# Nanobody variants against 5-carboxymethyl-2-hydroxymuconate isomerase

Target, 5-carboxymethyl-2-hydroxymuconate isomerase from Gammaproteobacteria: MPHCILEYSQNLEQEVPPVDILEAIKGACIASAIFSVEDIKLRSVPYKSFITGGQEDAFIHVTLRMLSGRTCEQKKRLSHLVLESLTKFSLKDVSFSVEVCDMDRDTYAKKVIHSE

Starting nanobody, numbered sequentially along the chain: EVQLVESGGGVVQPGGSLRLSCAASGFTFTNHLMKWYRQAAGIERELIAYILNENFINYVDSVKGRFTISRDNSENTMYLQMNSLRAEDTGLYYCARDEFDYEDLDDDGPFELHWGQGTLVTVSS

In silico complex, binder last:
């Protein structure tokens, strides 16, 4: 099950709502066909201060943490789909990056608590 | 050889409709993300829509609700249905294939696109 973490430079909030970026990342995760939709967790963190290392004025970095067992090809296809899902926003002078990280299946724990 | 051939462009009145086609050959069509770009005179090509499958379809805001992208993997063909056309939709429309590099895991280079030759759409009264 993936935990998708959107890190972005705060100045992007003037261009696109962060929730729209999260929805785009969710769509890419669905399209990858390696997750159940209800398992996809997404959240964002704005950065007030940042350095991109290049001439870009802004950045978006997406970290996808998932249980181990997917192939390198599946993970590479996933990172590509996530990267491409961001292009519809027509942003300029932005550094985009995506990384895919395995979590140890044997040490992961999850519980959903429902109020009923 | 990778080939992308656009067709279906023409002259249409404002409010009209056109359906563009992109016939693809020389690669495994179904495994690639396919895109439509357009270029008005004197400006850079702009992305307008892209599709991998029925669960991964995206549009830029300027065409959302008016254009519909689709693909037929059995015919190796991508389509763009353009409705409610406006004068600002005039331009050269390009089909593009996303290059997906599974063979070079260390390559950080920019992703490249393979382009068709374009088909002209003119919206005028």
């Amino acid at each position: 099950m993936p935990h998708c973490i959107l890190e972005y430079s705060q100045n992007l909030e003037q261009e696109v709502p962060p929730v729209d970026i999260l929805e785009a990342i969710k769509g890419a995760c669905i399209a990858s066909a390696i997750f159940s939709v209800e398992d996809i967790k997404l959240r964002s963190v704005p950065y007030k201060s940042f350095i991109t290392g290049g001439q870009e004025d802004a950045f978006i970095h997406v970290t996808l943490r998932m249980l181990s067992g997917r192939t390198c090809e599946q993970k590479k296809r996933l990172s590509h789909l996530v990267l491409e899902s961001l292009t519809k926003f027509s942003l300029k002078d932005v550094s985009f990056s995506v990384e895919v990280c395995d979590m140890d299946r044997d040490t992961y724990a999850k519980k959903v608590i429902h109020s009923e | 050889e990778v080939q992308l051939v656009e067709s279906g462009g023409g002259v249409v009145q404002p409010g009209g409709s056109l359906r563009l086609s992109c016939a693809a050959s020389g690669f495994t069509f179904t495994n690639h993300l396919m895109k439509w770009y357009r270029q008005a005179a004197g400006i850079e090509r702009e992305l307008i829509a892209y599709i991998l499958n029925e669960n991964f379809i995206n549009y830029v805001d300027s065409v959302k609700g008016r254009f519909t992208i689709s693909r037929d993997n059995s015919e190796n063909t991508m389509y763009l249905q353009m409705n409610s056309l406006r004068a600002e939709d005039t331009g050269l429309y390009y089909c593009a294939r996303d290059e997906f590099d599974y063979e070079d895991l260390d390559d950080d280079g920019p992703f490249e696109l393979h382009w068709g030759q374009g088909t002209l759409v003119t919206v005028s009264s």

All structures and binding effects described here are predicted by computation, and none has been measured at the bench.

## Candidate 1: p.His32Ser and p.Phe100Tyr

With p.His32Ser and p.Phe100Tyr, in the binder's loops CDR1 and CDR3 respectively, computed binding goes down sharply. His32 has no stable target contact, whereas Phe100 lies against the target's Lys76, Arg77 and His80. The added hydroxyl may fit poorly there, but the candidate cannot be placed reliably and either change could be responsible. The starting design remains the incumbent, the best so far.

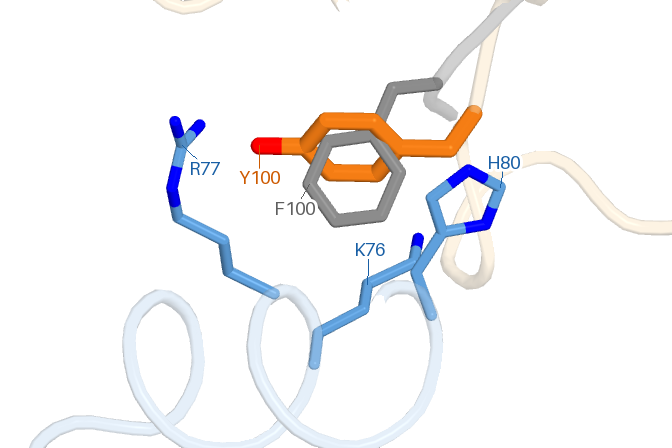
The p.Phe100Tyr change is overlaid on the earlier pose, with the old side chain gray, the new one orange and target residues Lys76, Arg77 and His80 blue. The close-ups each come from a single predicted structure, whose polar contacts are dashed; only those that persist from model to model count as bonds in the text.

## Candidate 2: p.Leu33Ile

The CDR1 change p.Leu33Ile leaves computed binding about level. Leucine and isoleucine are hydrophobic isomers, and each rests against the target's Glu84, which may explain the tolerance. Elsewhere, binder Phe111 loses contact with target Leu83. The change is not kept.

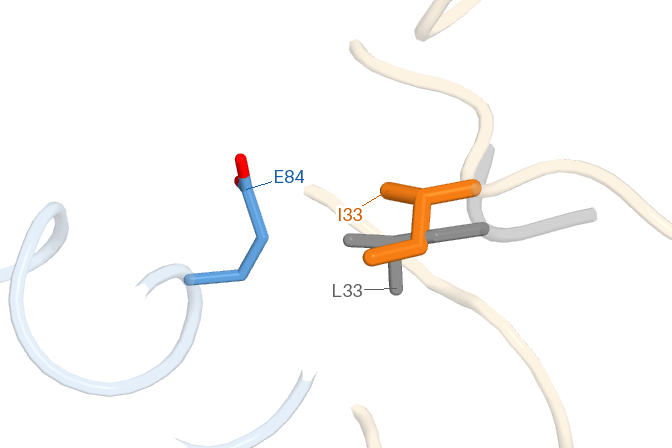
The p.Leu33Ile change appears beside target Glu84.

## Candidate 3: p.Tyr102Ser

Carrying p.Tyr102Ser in CDR3, the nanobody is predicted to bind far more weakly. Tyr102 lies against the target's Glu73 and Arg77, whose charged side chains have carbon stems that a ring can cover. Serine is probably too small to replace that surface, although its own contacts are uncertain. The incumbent stays.

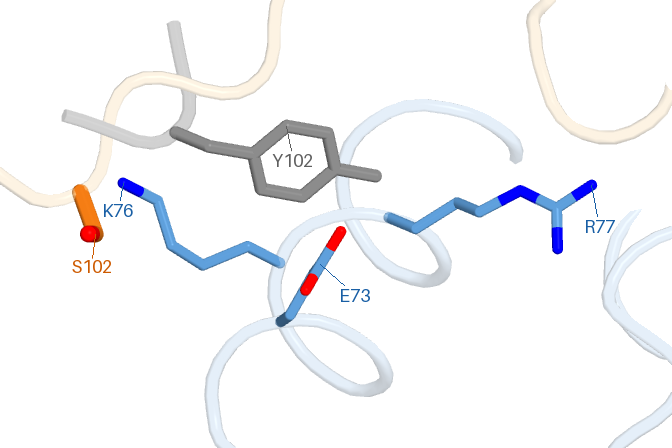
Target Glu73, Lys76 and Arg77 are drawn around p.Tyr102Ser.

## Candidate 4: p.Asn58Tyr and p.Tyr59Gln

The CDR2 changes p.Asn58Tyr and p.Tyr59Gln send computed binding steeply down. In the incumbent, Asn58 rests against target Lys88 and hydrogen-bonds to it, while Tyr59 only grazes it. No dependable complex emerges for the candidate. A bulky ring at position 58 could disrupt the hydrogen bond, but the changes cannot be judged separately, and both are dropped.

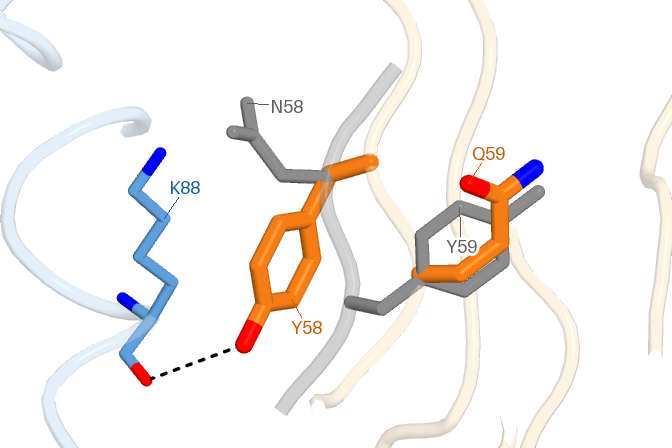
Both p.Asn58Tyr and p.Tyr59Gln are shown with target Lys88.

## Candidate 5: p.Asp104Asn and p.Asp107Tyr

The CDR3 changes p.Asp104Asn and p.Asp107Tyr send computed binding steeply up. Asp104's backbone hydrogen bond to target Lys76 disappears, leaving Asn104 without a lasting partner. Tyr107, however, hydrogen-bonds to target His80, where Asp107 has no stable contact. Along the loop, binder Leu105 gains target Arg77 as Tyr102 loses it, and binder Phe111 leaves target His80 and Leu83.

The benefit could come from tyrosine's longer reach, the removal of negative charge or the resettling of the loop, so neither change earns the credit alone. This candidate becomes the incumbent.

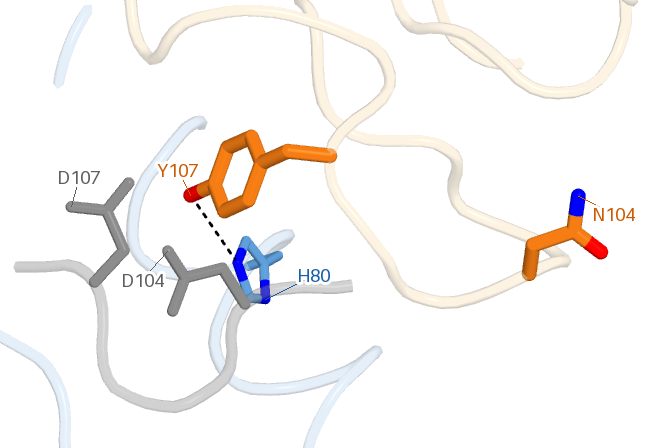
With the old binder overlaid on the new pose, p.Asp107Tyr and p.Asp104Asn are shown with target His80.

## Candidate 6: p.Glu99Asn

With p.Glu99Asn in CDR3, the design is predicted to bind more tightly. Neither residue at position 99 makes a sustained target contact. Binder Tyr107 trades its hydrogen bond to target His80 for packing against it, but the contacts do not clearly explain the gain. An indirect effect on the loop's charge or shape is possible. The change is carried forward.

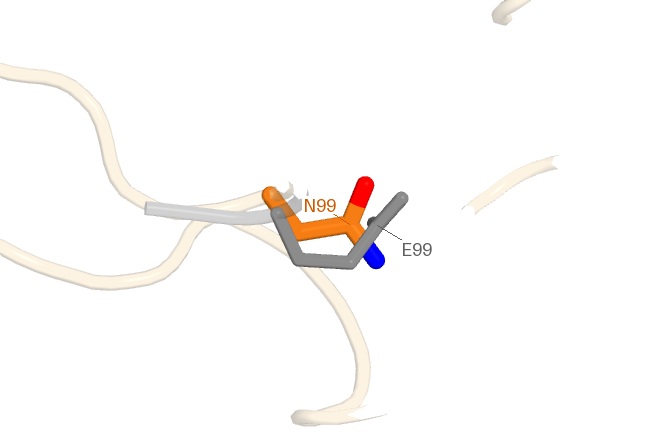
The p.Glu99Asn change is shown with no target residue near enough to draw.

## Candidate 7: p.Phe56Leu

After p.Phe56Leu in CDR2, computed binding goes down by a wide margin. The incumbent's Phe56 covers a helical patch formed by the target's Ala28, Ala31, Leu81, Glu84 and Ser85. Leucine is also hydrophobic, yet it yields no trustworthy placement, suggesting that this patch needs the breadth of a flat ring. Phe56 is retained.

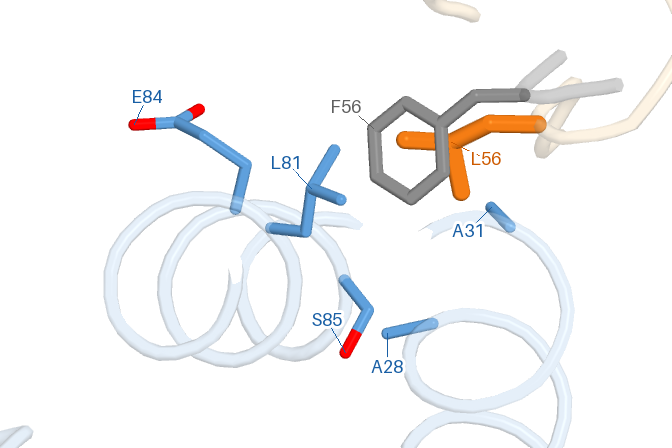
Target Ala28, Ala31, Leu81, Glu84 and Ser85 surround p.Phe56Leu.

## Candidate 8: p.Lys35Tyr and p.Leu113Asp

Combining p.Lys35Tyr in CDR1 with p.Leu113Asp in CDR3 gives a candidate predicted to bind much more weakly. Lys35 forms a salt bridge with target Glu84, which neutral tyrosine cannot reproduce. Leu113 has no regular target contact, though an aspartate there might disturb the loop. With the bound arrangement unresolved, the lost charge pairing is only a plausible cause. Neither change is kept.

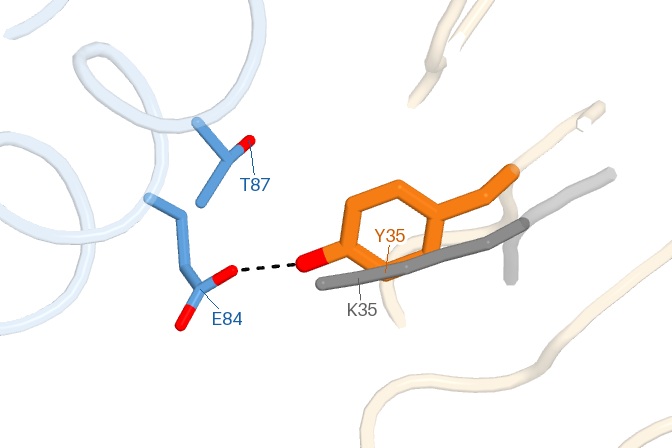
The p.Lys35Tyr change is drawn with target Glu84 and Thr87.

## Candidate 9: p.Phe100Thr

On its own, p.Phe100Thr in CDR3 takes computed binding far down. Phe100 now sits against the target's Lys76 and His80. Short, polar threonine probably cannot span a lysine stem and a histidine ring as phenylalanine does, though the modelled complex is too uncertain to show its contacts. The incumbent stands.

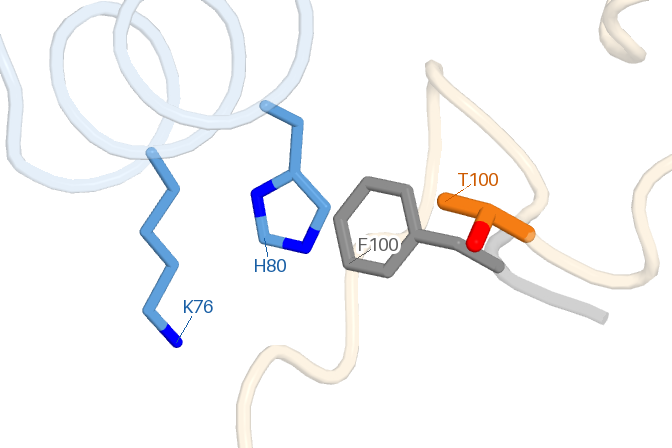
Target Lys76 and His80 appear beside p.Phe100Thr.

## Candidate 10: p.Leu52Thr and p.Leu105Ile

When p.Leu52Thr in CDR2 accompanies p.Leu105Ile in CDR3, computed binding goes down heavily. Leu52 only brushes target Arg77 and Leu81. Leu105 nestles against target Glu73 and Arg77, and its backbone hydrogen-bonds to target Lys76. Isoleucine branches closer to the backbone and might upset that fit, but there is no reliable structure to check, and Thr52 could also contribute. Both leucines stay.

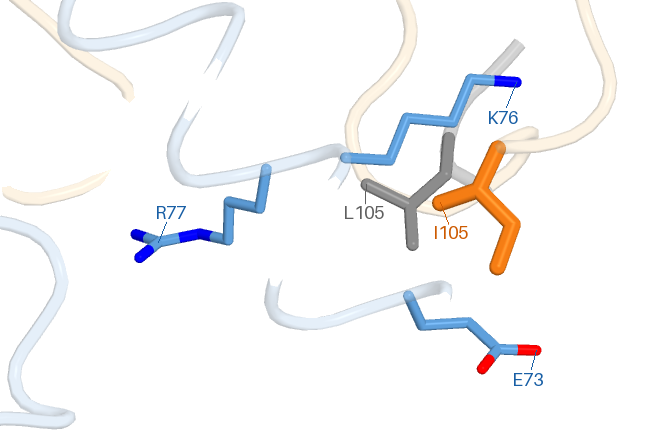
The p.Leu105Ile change is overlaid on the earlier pose with target Glu73, Lys76 and Arg77.

## Candidate 11: p.Asp106Lys

Reversing a CDR3 charge with p.Asp106Lys makes no appreciable difference to computed binding. Neither side chain holds a target contact, which probably explains the indifference. Removing negative charge from this loop is therefore no general recipe for tighter predicted binding. The incumbent keeps Asp106.

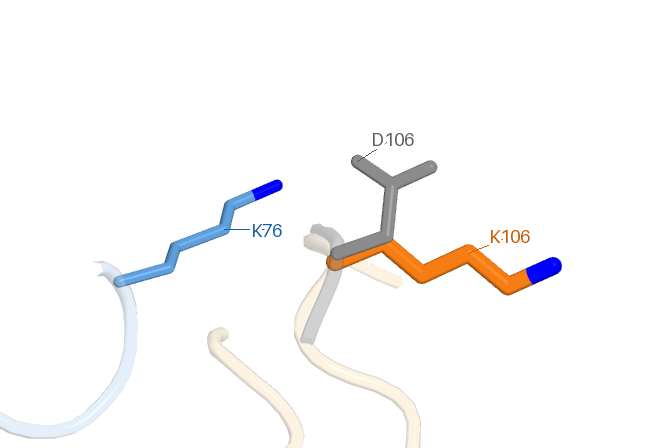
The p.Asp106Lys change is shown with target Lys76.

## Candidate 12: p.Phe56Val

A nanobody with p.Phe56Val in CDR2 is predicted to bind far more weakly. Valine still reaches target Leu81 but gives up Ala28, Ala31, Glu84 and Ser85. Binder Tyr50 gains a hydrogen bond to the backbone of target Ser85, yet loses its bond to Thr87 and its packing against Lys88. Binder Asn58 also loses its hydrogen bond to that lysine.

As with leucine, a smaller side chain seems unable to fill the patch, and here the disturbance extends to neighboring contacts. The change is discarded.

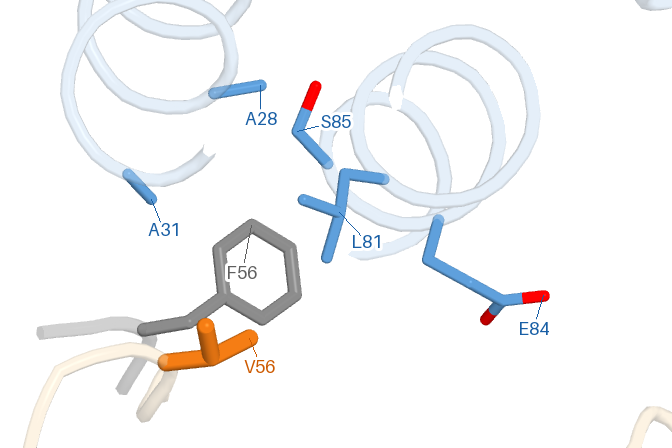
The p.Phe56Val change is drawn among target Ala28, Ala31, Leu81, Glu84 and Ser85.

## Candidate 13: p.Tyr50His and p.Phe100Glu

Together, p.Tyr50His in CDR2 and p.Phe100Glu in CDR3 drive computed binding sharply down. Tyr50 lies against target Glu84 and Lys88 and hydrogen-bonds to Thr87 and the Glu84 backbone. Histidine may be too short for that network, while glutamate puts a charge in place of the ring beside target Lys76 and His80. Either could account for the result, and no credible binding mode distinguishes them. The incumbent is unchanged.

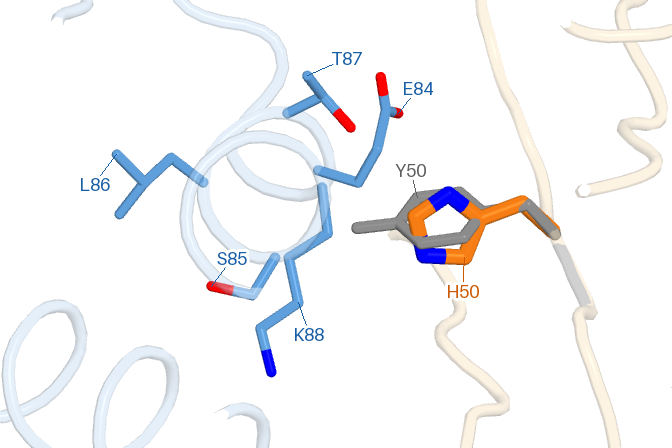
The p.Tyr50His change is overlaid on the earlier pose beside target Glu84, Ser85, Leu86, Thr87 and Lys88.

## Candidate 14: p.Asn53Arg and p.Phe56Tyr

With p.Asn53Arg and p.Phe56Tyr in CDR2, the candidate is predicted to bind much more weakly. Asn53 only skims target Arg77, whereas Arg53 hydrogen-bonds to the backbone of target Ala31. Tyr56 still covers target Ala28, Ala31 and Leu81 and bonds to the backbones of Leu81 and Ser85, but no longer packs against Glu84 or Ser85. Binder Leu47 gains contact with target Lys88, while binder Tyr50 loses its Glu84 packing and Thr87 hydrogen bond.

New hydrogen bonds need not be a net gain, because polar groups must shed water to form them. That cost and the lost contacts may explain the result. Neither change is adopted.

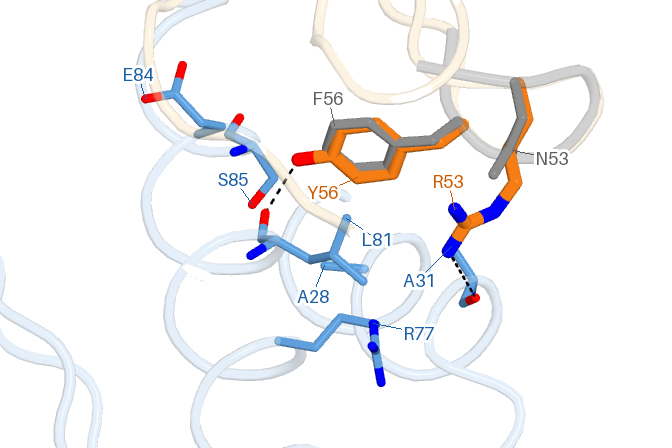
Both p.Phe56Tyr and p.Asn53Arg appear with target Ala28, Ala31, Arg77, Leu81, Glu84 and Ser85.

## Candidate 15: p.Thr30Ser and p.Leu33Ile

With p.Thr30Ser and p.Leu33Ile in CDR1, computed binding goes up. Position 30 has no persistent target contact before or after, and Ile33 rests on target Glu84 as leucine does. Binder Tyr50 gains a hydrogen bond to the backbone of target Lys88, perhaps through a subtle change in seating.

Although p.Leu33Ile alone is neutral in candidate 2, that design has a different CDR3, so the gain cannot be assigned cleanly to Ser30. Both changes enter the incumbent.

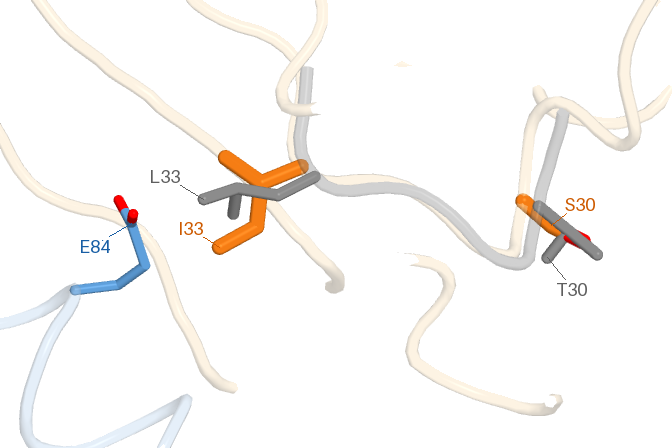
Target Glu84 is drawn with p.Leu33Ile and p.Thr30Ser.

## Candidate 16: p.Lys35Tyr and p.Asn58Gly

Pairing p.Lys35Tyr in CDR1 with p.Asn58Gly in CDR2 brings computed binding down greatly. The changes remove the charge that pairs with target Glu84 and the side chain that meets target Lys88, and the nanobody's position becomes uncertain. This echoes candidates 4 and 8, although none of these candidates isolates either position. The incumbent remains.

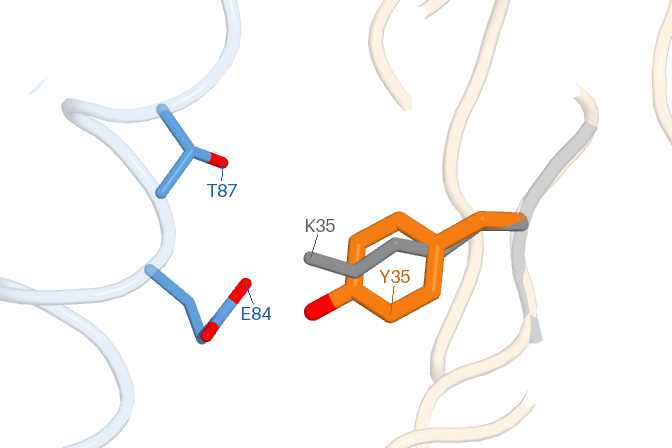
The p.Lys35Tyr change is overlaid on the earlier pose near target Glu84 and Thr87.

## Candidate 17: p.Tyr59Phe and p.Tyr102Arg

The design bearing p.Tyr59Phe in CDR2 and p.Tyr102Arg in CDR3 is predicted to bind far more weakly. Tyr59 has only glancing contact with target Lys88. Tyr102 by now lies against target His80 and Leu81 and hydrogen-bonds to the His80 backbone. Arginine, like serine, may be a poor substitute for the ring, but the new contacts are unresolved and Phe59 cannot be excluded as a cause. Both changes are set aside.

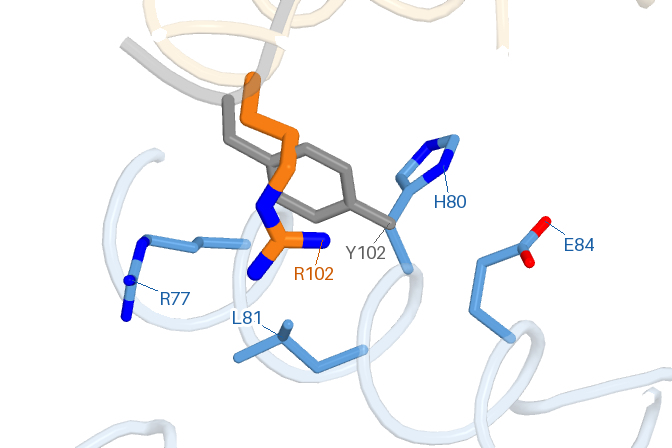
The p.Tyr102Arg change is overlaid on the earlier pose with target Arg77, His80, Leu81 and Glu84.

## Candidate 18: p.Ile33Phe and p.Asn55Asp

Following p.Ile33Phe in CDR1 and p.Asn55Asp in CDR2, computed binding goes down steeply. Phe33 keeps contact with target Glu84 and also reaches Leu81, while binder Phe56 loses Glu84. Asp55, like the asparagine, hardly meets target Ala31. The larger ring may crowd Phe56, or the new charge may be unfavorable, but these modest contact shifts do not fully explain so large a drop. Neither change is retained.

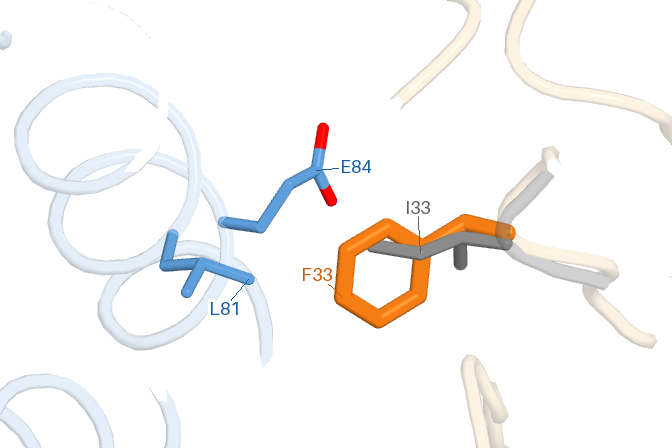
The p.Ile33Phe change appears with target Leu81 and Glu84.

## The resulting design

The best design overall is candidate 15, which carries p.Thr30Ser, p.Leu33Ile, p.Glu99Asn, p.Asp104Asn and p.Asp107Tyr. It is predicted to bind far more tightly than the starting nanobody, and its interface is modelled with confidence.

Its sequence is: EVQLVESGGGVVQPGGSLRLSCAASGFTFSNHIMKWYRQAAGIERELIAYILNENFINYVDSVKGRFTISRDNSENTMYLQMNSLRAEDTGLYYCARDNFDYENLDYDGPFELHWGQGTLVTVSS

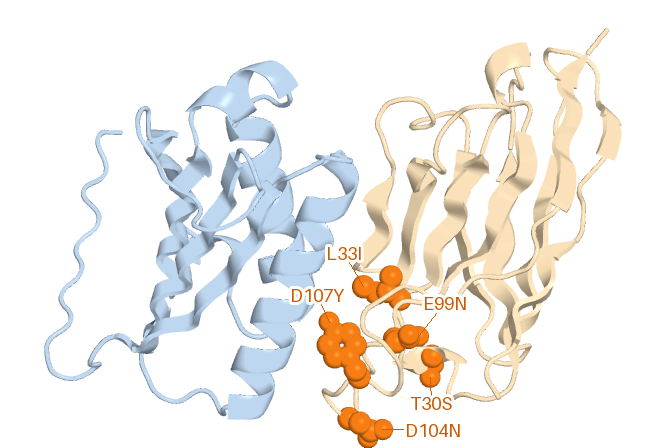
The whole final complex shows the target in pale blue and the binder in pale orange, with side chains that differ from the start as orange spheres.

## What this target wants from a binder

The predictions favor aromatic side chains laid against the target's helices, with the clearest evidence at binder positions 56, 100 and 102. Phe56 covers the patch around target Ala28, Ala31 and Leu81, Phe100 spans target Lys76 and His80, and Tyr102 meets target His80 and Leu81. Binder Leu105, against target Glu73, Lys76 and Arg77, and binder Tyr107, against target His80, extend this surface, though neither is tested alone.

They also favor keeping the polar partners of target Glu84 through Lys88: a positive Lys35 for the salt bridge, Tyr50 for its ring and hydrogen bonds, and a compact amide at Asn58. That evidence comes from paired changes and is less direct. An aliphatic residue suits binder position 33. In the final model, framework Val60 touches target Lys88 and framework Glu44 forms a salt bridge with target Lys92, but their importance is untested.

The predictions argue against shrinking the rings at positions 56, 100 and 102. More tentatively, they discourage adding a hydroxyl to Phe56 or Phe100, placing a charge at 100 or 102, or introducing a ring at 33, 35 or 58. The favored combinations preserve the anchoring side chains and vary the residues around them, pairing conservative changes in CDR1 with neutral replacements for the acids at 99, 104 and 107.